The target was a LuxR family regulatory protein from the Terrabacteria group.

Target sequence: MTRTGADIRALPPGADASLDRLSPREREVAALVTLGLSDREISDRLVISRRTAESHVAHILAKLGFTSRVQVAAHMTRCLEGLPKR

Starting nanobody (VHH), numbered sequentially along the chain: QVQLVESGGGLAKPGGSLRLSCVATGTISSIDNAGWYRQAPGKDRELVAEIYSDGSIDYADSVKGRFTISRDDAKNAVYLQMSDLKSEDTAVYYCNIMVENRNSGGRRFDNYWGQGTRVTVSS

In silico complex, binder last:
């Protein structure tokens, strides 16, 4: 079963201008946030410290202009729904 | 209020080198992640390199092995050493710095972008 997070990481440059400002690692974290993972689960999945995972989530919020993880998940889902077919 | 000043851009020949500098001024508690992005005419802004607070680094595939990002937290500075330059490296380069601040309510991060420094690589 393909998770939404994997699809987000594969988004092409320019699919949404806000995504161009996220680093590849931030896109990966945003995908995991969209899947509903906590900071601890993200840190375990990516083999990074919880502090680093918290920083990535906060950086995504700041770069996208959001204040909650729910806003990130909704935004990333909209980006996937807007992907053009090949 | 934080201001970013980029410098070190200019003209280069293919195979040449440039060193970009980004210095953050103002009240800064700590720099968390920092990076360089670029935008060529008519194209979207893209990541060039990101250096994380844990010391790990991401590079765009197109610059791996040619560019090196580094930081100097004592100077609140981020650098991009560009080597083996190619014409496709021509762009305006932007510094991005995430600053951690501890204002009411816990940890807070603010995102700052520089105004850009132009790099032109031509024969």
């Amino acid at each position: 079963m393909t998770r939404t997070g994997a699809d987000i990481r594969a988004l092409p440059p320019g699919a949404d201008a806000s995504l161009d400002r996220l680093s590849p690692r931030e896109r990966e974290v945003a995908a995991l946030v969209t899947l509903g993972l906590s900071d601890r689960e993200i840190s375990d999945r990516l083999v990074i410290s919880r502090r680093t995972a918290e920083s990535h989530v906060a950086h995504i919020l700041a770069k996208l202009g959001f204040t909650s993880r729910v806003q990130v998940a909704a935004h990333m889902t909209r980006c996937l729904e807007g992907l053009p077919k090949r | 209020q934080v201001q970013l000043v980029e410098s070190g851009g200019g003209l280069a020949k293919p195979g040449g080198s440039l060193r970009l500098s980004c210095v953050a001024t103002g009240t800064i508690s700590s720099i968390d992640n920092a990076g360089w992005y670029r935008q060529a005419p008519g194209k979207d802004r893209e990541l060039v390199a990101e250096i994380y607070s844990d010391g790990s680094i991401d590079y765009a595939d197109s610059v791996k092995g040619r560019f090196t990002i580094s930081r100097d937290d004592a100077k609140n500075a981020v650098y991009l050493q560009m080597s083996d330059l190619k014409s496709e490296d021509t762009a305006v380069y932007y510094c991005n710095i995430m600053v951690e601040n501890r204002n009411s309510g816990g940890r807070r991060f603010d995102n700052y972008w520089g105004q850009g420094t132009r790099v032109t690589v031509s024969s």

All structures and outcomes described here were computed predictions, not experimental measurements.

## Round 1: Y52K, D58V, F109Y

Y52K and D58V in CDR2, with F109Y in CDR3, were predicted to weaken binding relative to the starting design, which remained the baseline. Binder Y52 had hydrogen-bonded to target S23, D58 had formed a salt bridge with target R25, and F109 had rested against target A58 and H59. The variant could not be placed reliably, leaving the cause unresolved.

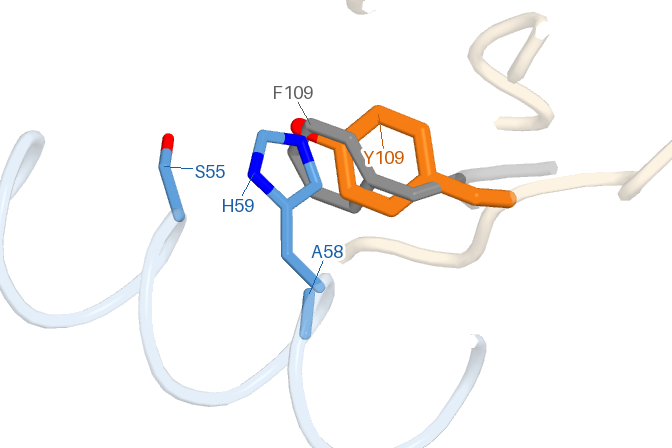
F109Y, with the old side chain gray, the new one orange, and target S55, A58 and H59 blue. The close-ups each come from a single predicted structure, whose polar contacts are dashed; the discussion ignores those that don't recur across predictions.

## Round 2: N33D

The CDR1 replacement N33D was expected to enhance affinity and entered the baseline. Aspartate kept asparagine's packing against target H59 but lost the hydrogen bond and lay near the like-charged target E26. Meanwhile, target R25 switched its salt bridge from binder D58 to D54, and D58 settled against target P24. This rearrangement may explain a gain that the local contacts did not.

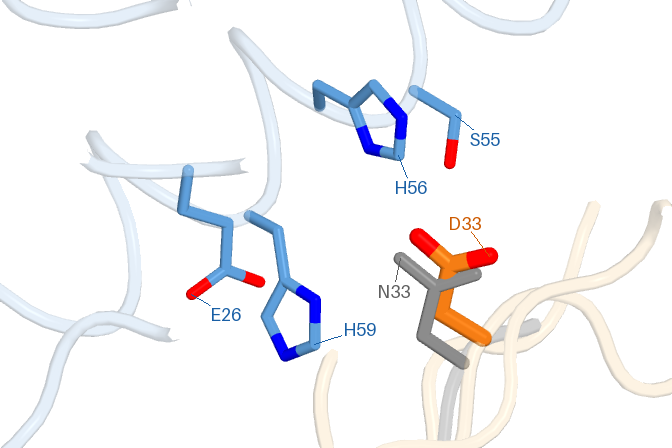
N33D with target E26, S55, H56 and H59.

## Round 3: S53N, S56Y, F109G

Predicted affinity was much lower with S53N and S56Y in CDR2 and F109G in CDR3. Binder S53 had lacked a steady partner, whereas S56 had hydrogen-bonded to target R25 and F109 had covered target S55 and A58. No dependable binding mode emerged. Added bulk in CDR2 or the missing phenyl ring could have contributed.

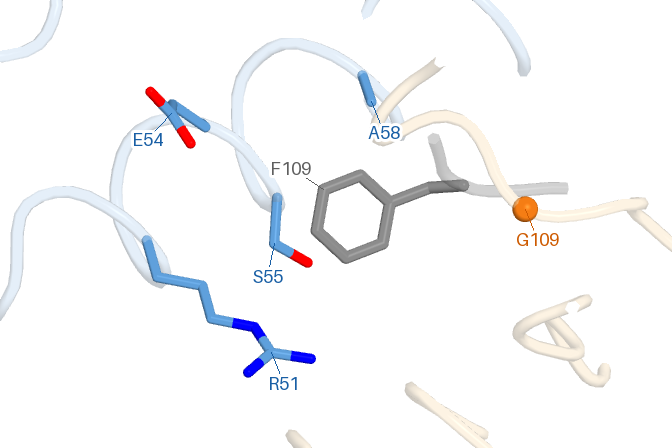
F109G with target R51, E54, S55 and A58.

## Round 4: M98E

With M98E in CDR3, the nanobody was predicted to bind far more weakly. Methionine had lain against target H59, and the glutamate variant had no reliable orientation. A carboxylate is costly to strip of water, so it probably suited this packing site poorly.

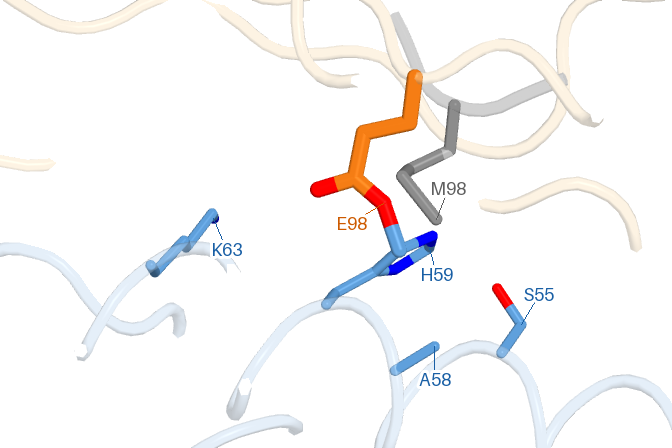
M98E with target S55, A58, H59 and K63.

## Round 5: D33L, Y52L, M98N

D33L, Y52L and M98N, one in each CDR, were together predicted to be deleterious. The binder shifted, and its residue 33 moved from target H59 to H56. Binder L52 only grazed target T52 and S55, giving up tyrosine's contacts with target S23, R25 and H56, while N98 still met target H59. Binder Y37, in the framework, gained contact with target P24 but lost its packing against target R21 and its hydrogen bond to K63.

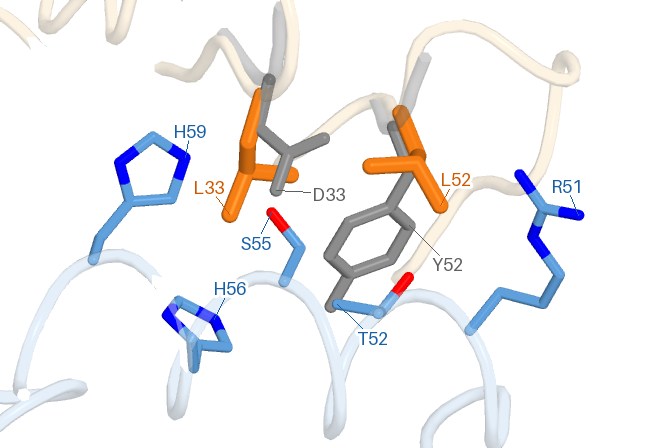
Y52L and D33L with target R51, T52, S55, H56 and H59, the old binder superposed on the new pose.

## Round 6: F109T

F109T in CDR3 was expected to reduce affinity. Phenylalanine had touched target S55 and A58, whereas threonine touched target H59 instead. The small, branched side chain probably covered this helical surface less effectively than a broad aromatic ring.

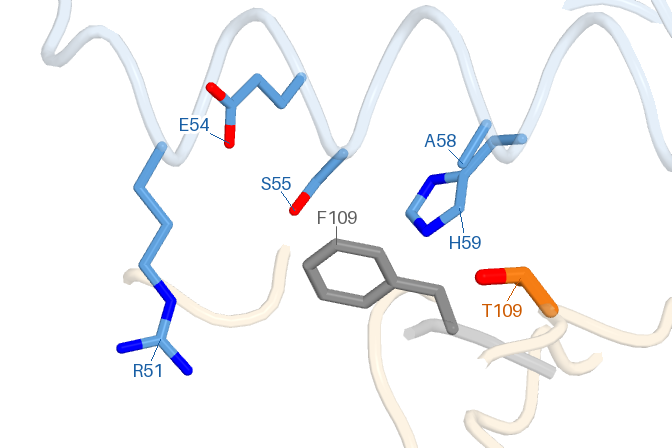
F109T with target R51, E54, S55, A58 and H59.

## Round 7: D33N, S53R, E100G

The reversion D33N, with S53R in CDR2 and E100G in CDR3, was predicted to weaken binding greatly. Binder D33 had leaned on target H59, E100 had brushed target R51, and S53 had made no lasting contact. The new complex was too uncertain to interpret, but adding a positive charge and removing a negative one may have been unfavorable near target R51.

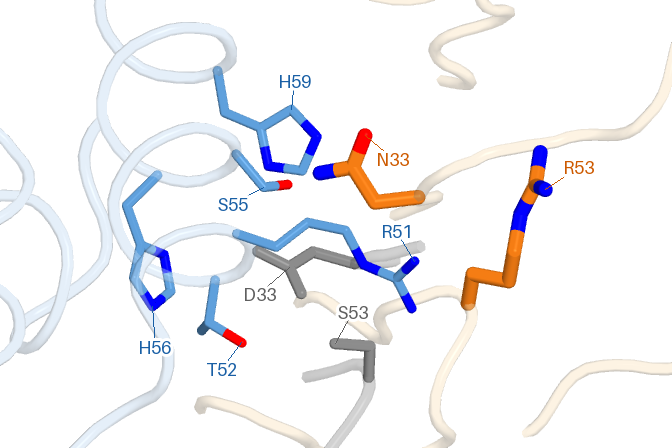
D33N and S53R with target R51, T52, S55, H56 and H59.

## Round 8: Y52L, D58T

The CDR2 pair Y52L and D58T gave much lower predicted affinity. Binder Y52 had contacted target S23, R25 and H56, with D58 against target P24. No trustworthy arrangement replaced these contacts. Leucine could not supply tyrosine's hydrogen bond to target S23, although its effect was inseparable from that of threonine.

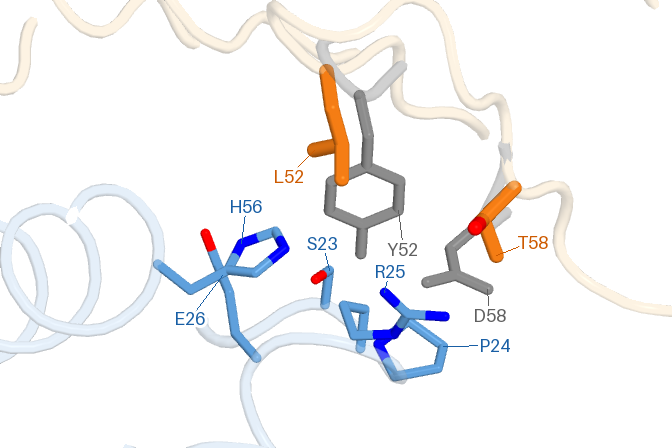
Y52L and D58T with target S23, P24, R25, E26 and H56.

## Round 9: Y52S, D58N

Y52S and D58N, at the same positions, were predicted to be strongly deleterious, and the binder's placement was again uncertain. Serine retained a hydroxyl but lacked tyrosine's reach toward target S23, while asparagine retained the shape, but not the charge, of the aspartate beside target P24. Polarity alone appeared insufficient.

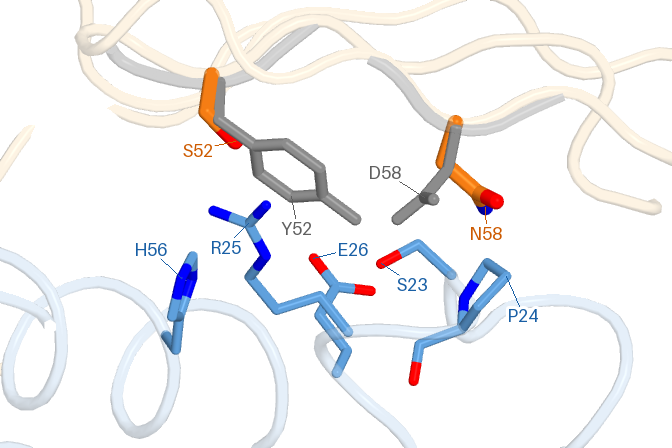
Y52S and D58N with target S23, P24, R25, E26 and H56, the variant superposed on the earlier pose.

## Round 10: D58Y, F109K

A variant carrying D58Y in CDR2 and F109K in CDR3 was predicted to bind much more weakly. The original side chains had met target P24 and target S55 and A58, respectively, and their successors could not be positioned with confidence. Both replacements made the binder more positive, possibly a liability at a site containing target R25 and R51.

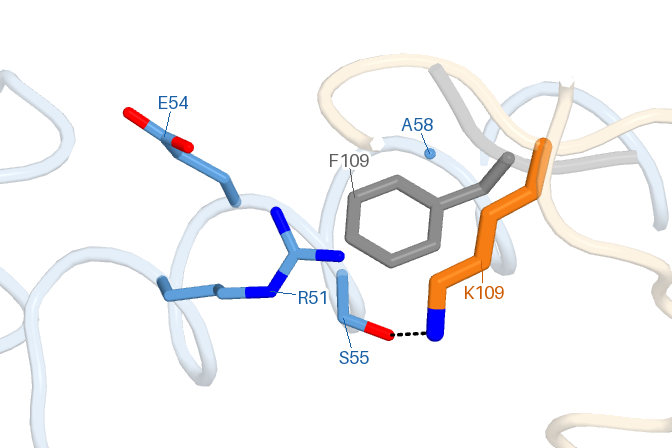
F109K with target R51, E54, S55 and A58.

## Round 11: S56Y, D58I, E100H

S56Y and D58I in CDR2, with E100H in CDR3, were expected to reduce affinity sharply. They replaced the serine bonded to target R25, the aspartate against target P24 and the glutamate at the edge of target R51. Without a credible complex, crowding and loss of negative charge both remained possible explanations.

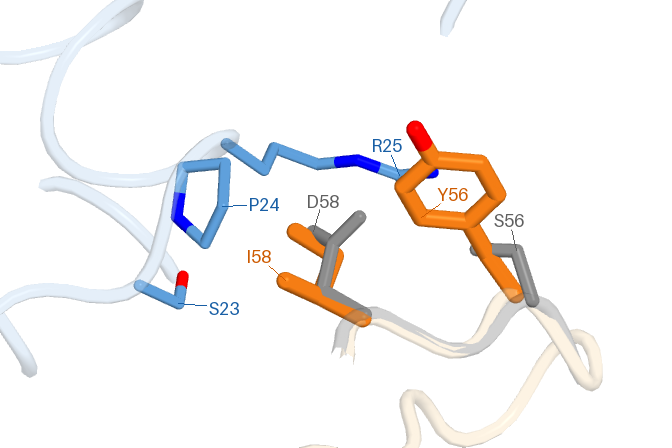
D58I and S56Y with target S23, P24 and R25, the variant superposed on the earlier pose.

## Round 12: D33L, Y52L, M98F

With D33L, Y52L and M98F across the three CDRs, the nanobody was predicted to bind more tightly and became the baseline. Binder F98 extended methionine's contact with target H59 to A62 and K63. In a shifted pose, L33 stayed against target H59, and L52 left tyrosine's partners for target T52.

Binder D54 and S56 lost their bonds to target R25. In exchange, D54 hydrogen-bonded to target T52, and binder E50 gained a hydrogen bond to target S23 and a salt bridge with K63. Only position 98 distinguished this variant from that of round 5, so phenylalanine accounted for the difference between them, plausibly by covering more of the helix than asparagine.

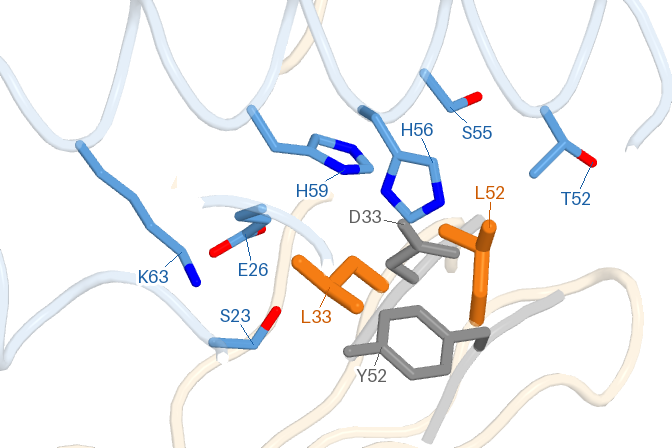
Y52L and D33L with target S23, E26, T52, S55, H56, H59 and K63.

## Round 13: D32N, S53D, G105A

D32N in CDR1, S53D in CDR2 and G105A in CDR3 were predicted to strengthen binding, and all were carried forward. Binder D53 formed a salt bridge with target R51 where serine had lacked a partner. Binder N32 kept only the hydrogen bond to target H59 from aspartate's contacts with S55 and H59, while position 105 still had no stable contact. The new charge pair was a plausible contributor, but was not tested alone.

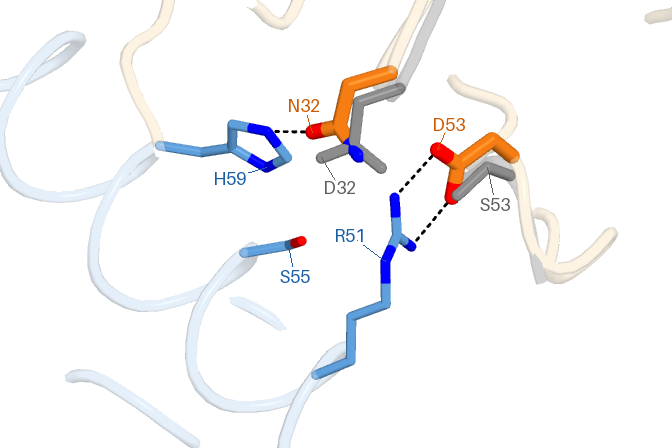
D32N and S53D with target R51, S55 and H59.

## Round 14: L52Y, F98M

The reversions L52Y in CDR2 and F98M in CDR3 made predicted affinity far lower. Tyrosine hydrogen-bonded to target E26 and packed against H56 and H59, which leucine had only skimmed, but methionine lost target A62 and K63. Hydrogen bonds from binder Y37 to the target R21 backbone and from binder D54 to target T52 also disappeared. The fuller contacts at position 52 apparently did not compensate.

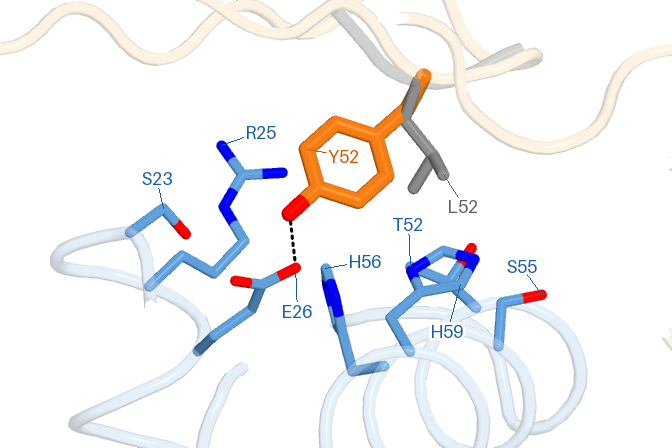
L52Y with target S23, R25, E26, T52, S55, H56 and H59.

## Round 15: D53W

D53W in CDR2 was predicted to be highly deleterious. It removed the salt bridge with target R51 and left no well-defined complex. Because earlier baselines had tolerated uncharged serine here, the bulk of the indole probably mattered beyond the lost charge.

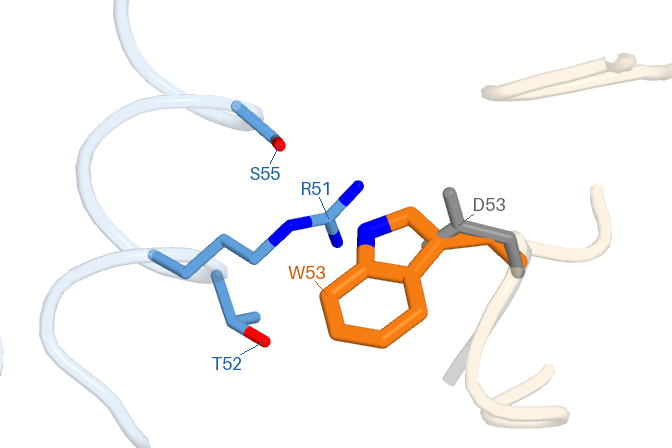
D53W with target R51, T52 and S55, the variant superposed on the earlier pose.

## Round 16: D58V

On its own, D58V in CDR2 was expected to reduce affinity substantially. Aspartate had sat against target S23 and P24, whereas valine only brushed target Q71 in a different binding mode. This suggested that binder D58 helped orient the complex, consistent with the setback in every combination that replaced it.

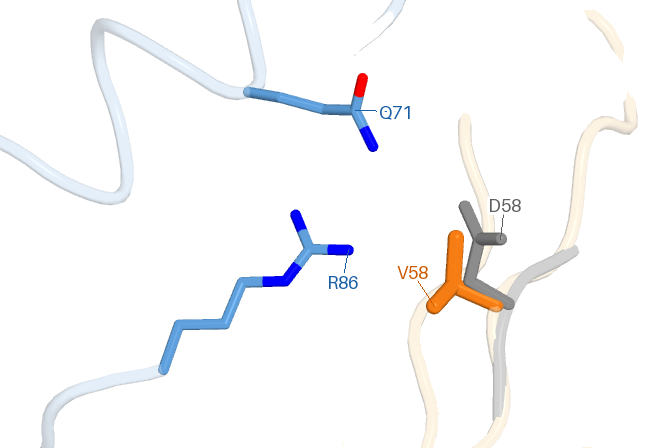
D58V with target Q71 and R86, the old binder superposed on the new pose.

## Round 17: A34M, N111Q

A34M in CDR1 and N111Q in CDR3 were predicted to be beneficial and joined the baseline. Neither original residue had steadily contacted the target. Methionine did not either, and glutamine just reached target A62, so the contacts did not explain the gain.

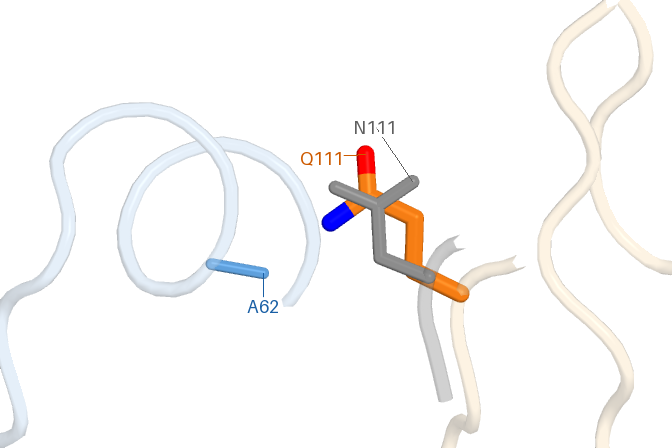
N111Q with target A62.

## Round 18: N32S

N32S in CDR1 was predicted to be roughly neutral, and the baseline kept asparagine. Serine preserved the hydrogen bond to target H59 but not that to S55. Binder D53 lost its salt bridge with target R51, perhaps offset by new packing of binder L52 and D58 against target H56 and P24, respectively.

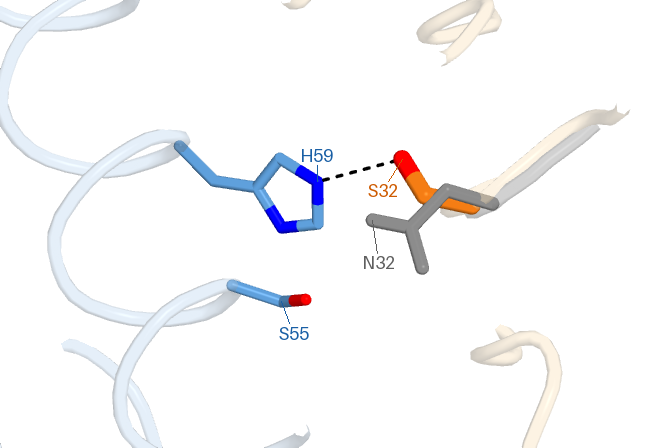
N32S with target S55 and H59.

## What the predictions favored

The best design came from round 17 and was predicted to bind far more tightly than the start. It carried D32N, N33L, A34M, Y52L, S53D, M98F, G105A and N111Q, and its interface was modelled with confidence.

Final sequence: QVQLVESGGGLAKPGGSLRLSCVATGTISSINLMGWYRQAPGKDRELVAEILDDGSIDYADSVKGRFTISRDDAKNAVYLQMSDLKSEDTAVYYCNIFVENRNSAGRRFDQYWGQGTRVTVSS

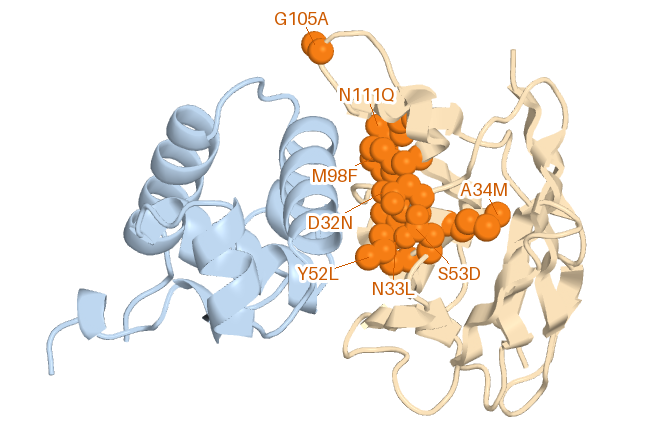
The final complex, with the target pale blue, the binder pale orange and side chains differing from the start as orange spheres.

The predictions favored nonpolar cover for the target helix bearing A58, H59, A62 and K63, supplied by binder F98, F109 and L33. Leucines at binder positions 33 and 52 were favorable alongside F98, but not N98. Position 32 accepted small polar residues that hydrogen-bonded to target H59.

Around this patch, the preferred design paired charges: binder E50 with target K63, binder D53 and E100 with target R51, and binder R107 with target E54. Binder D58 and framework Y37 and L47 engaged the target stretch from D20 to S23, although Y37, L47, E50 and R107 were never varied.

The predictions argued against glutamate at binder position 98, threonine at 109, tryptophan at 53 and valine at 58. Combined replacements gave less direct support for keeping F109 and D58 and for avoiding added positive charge.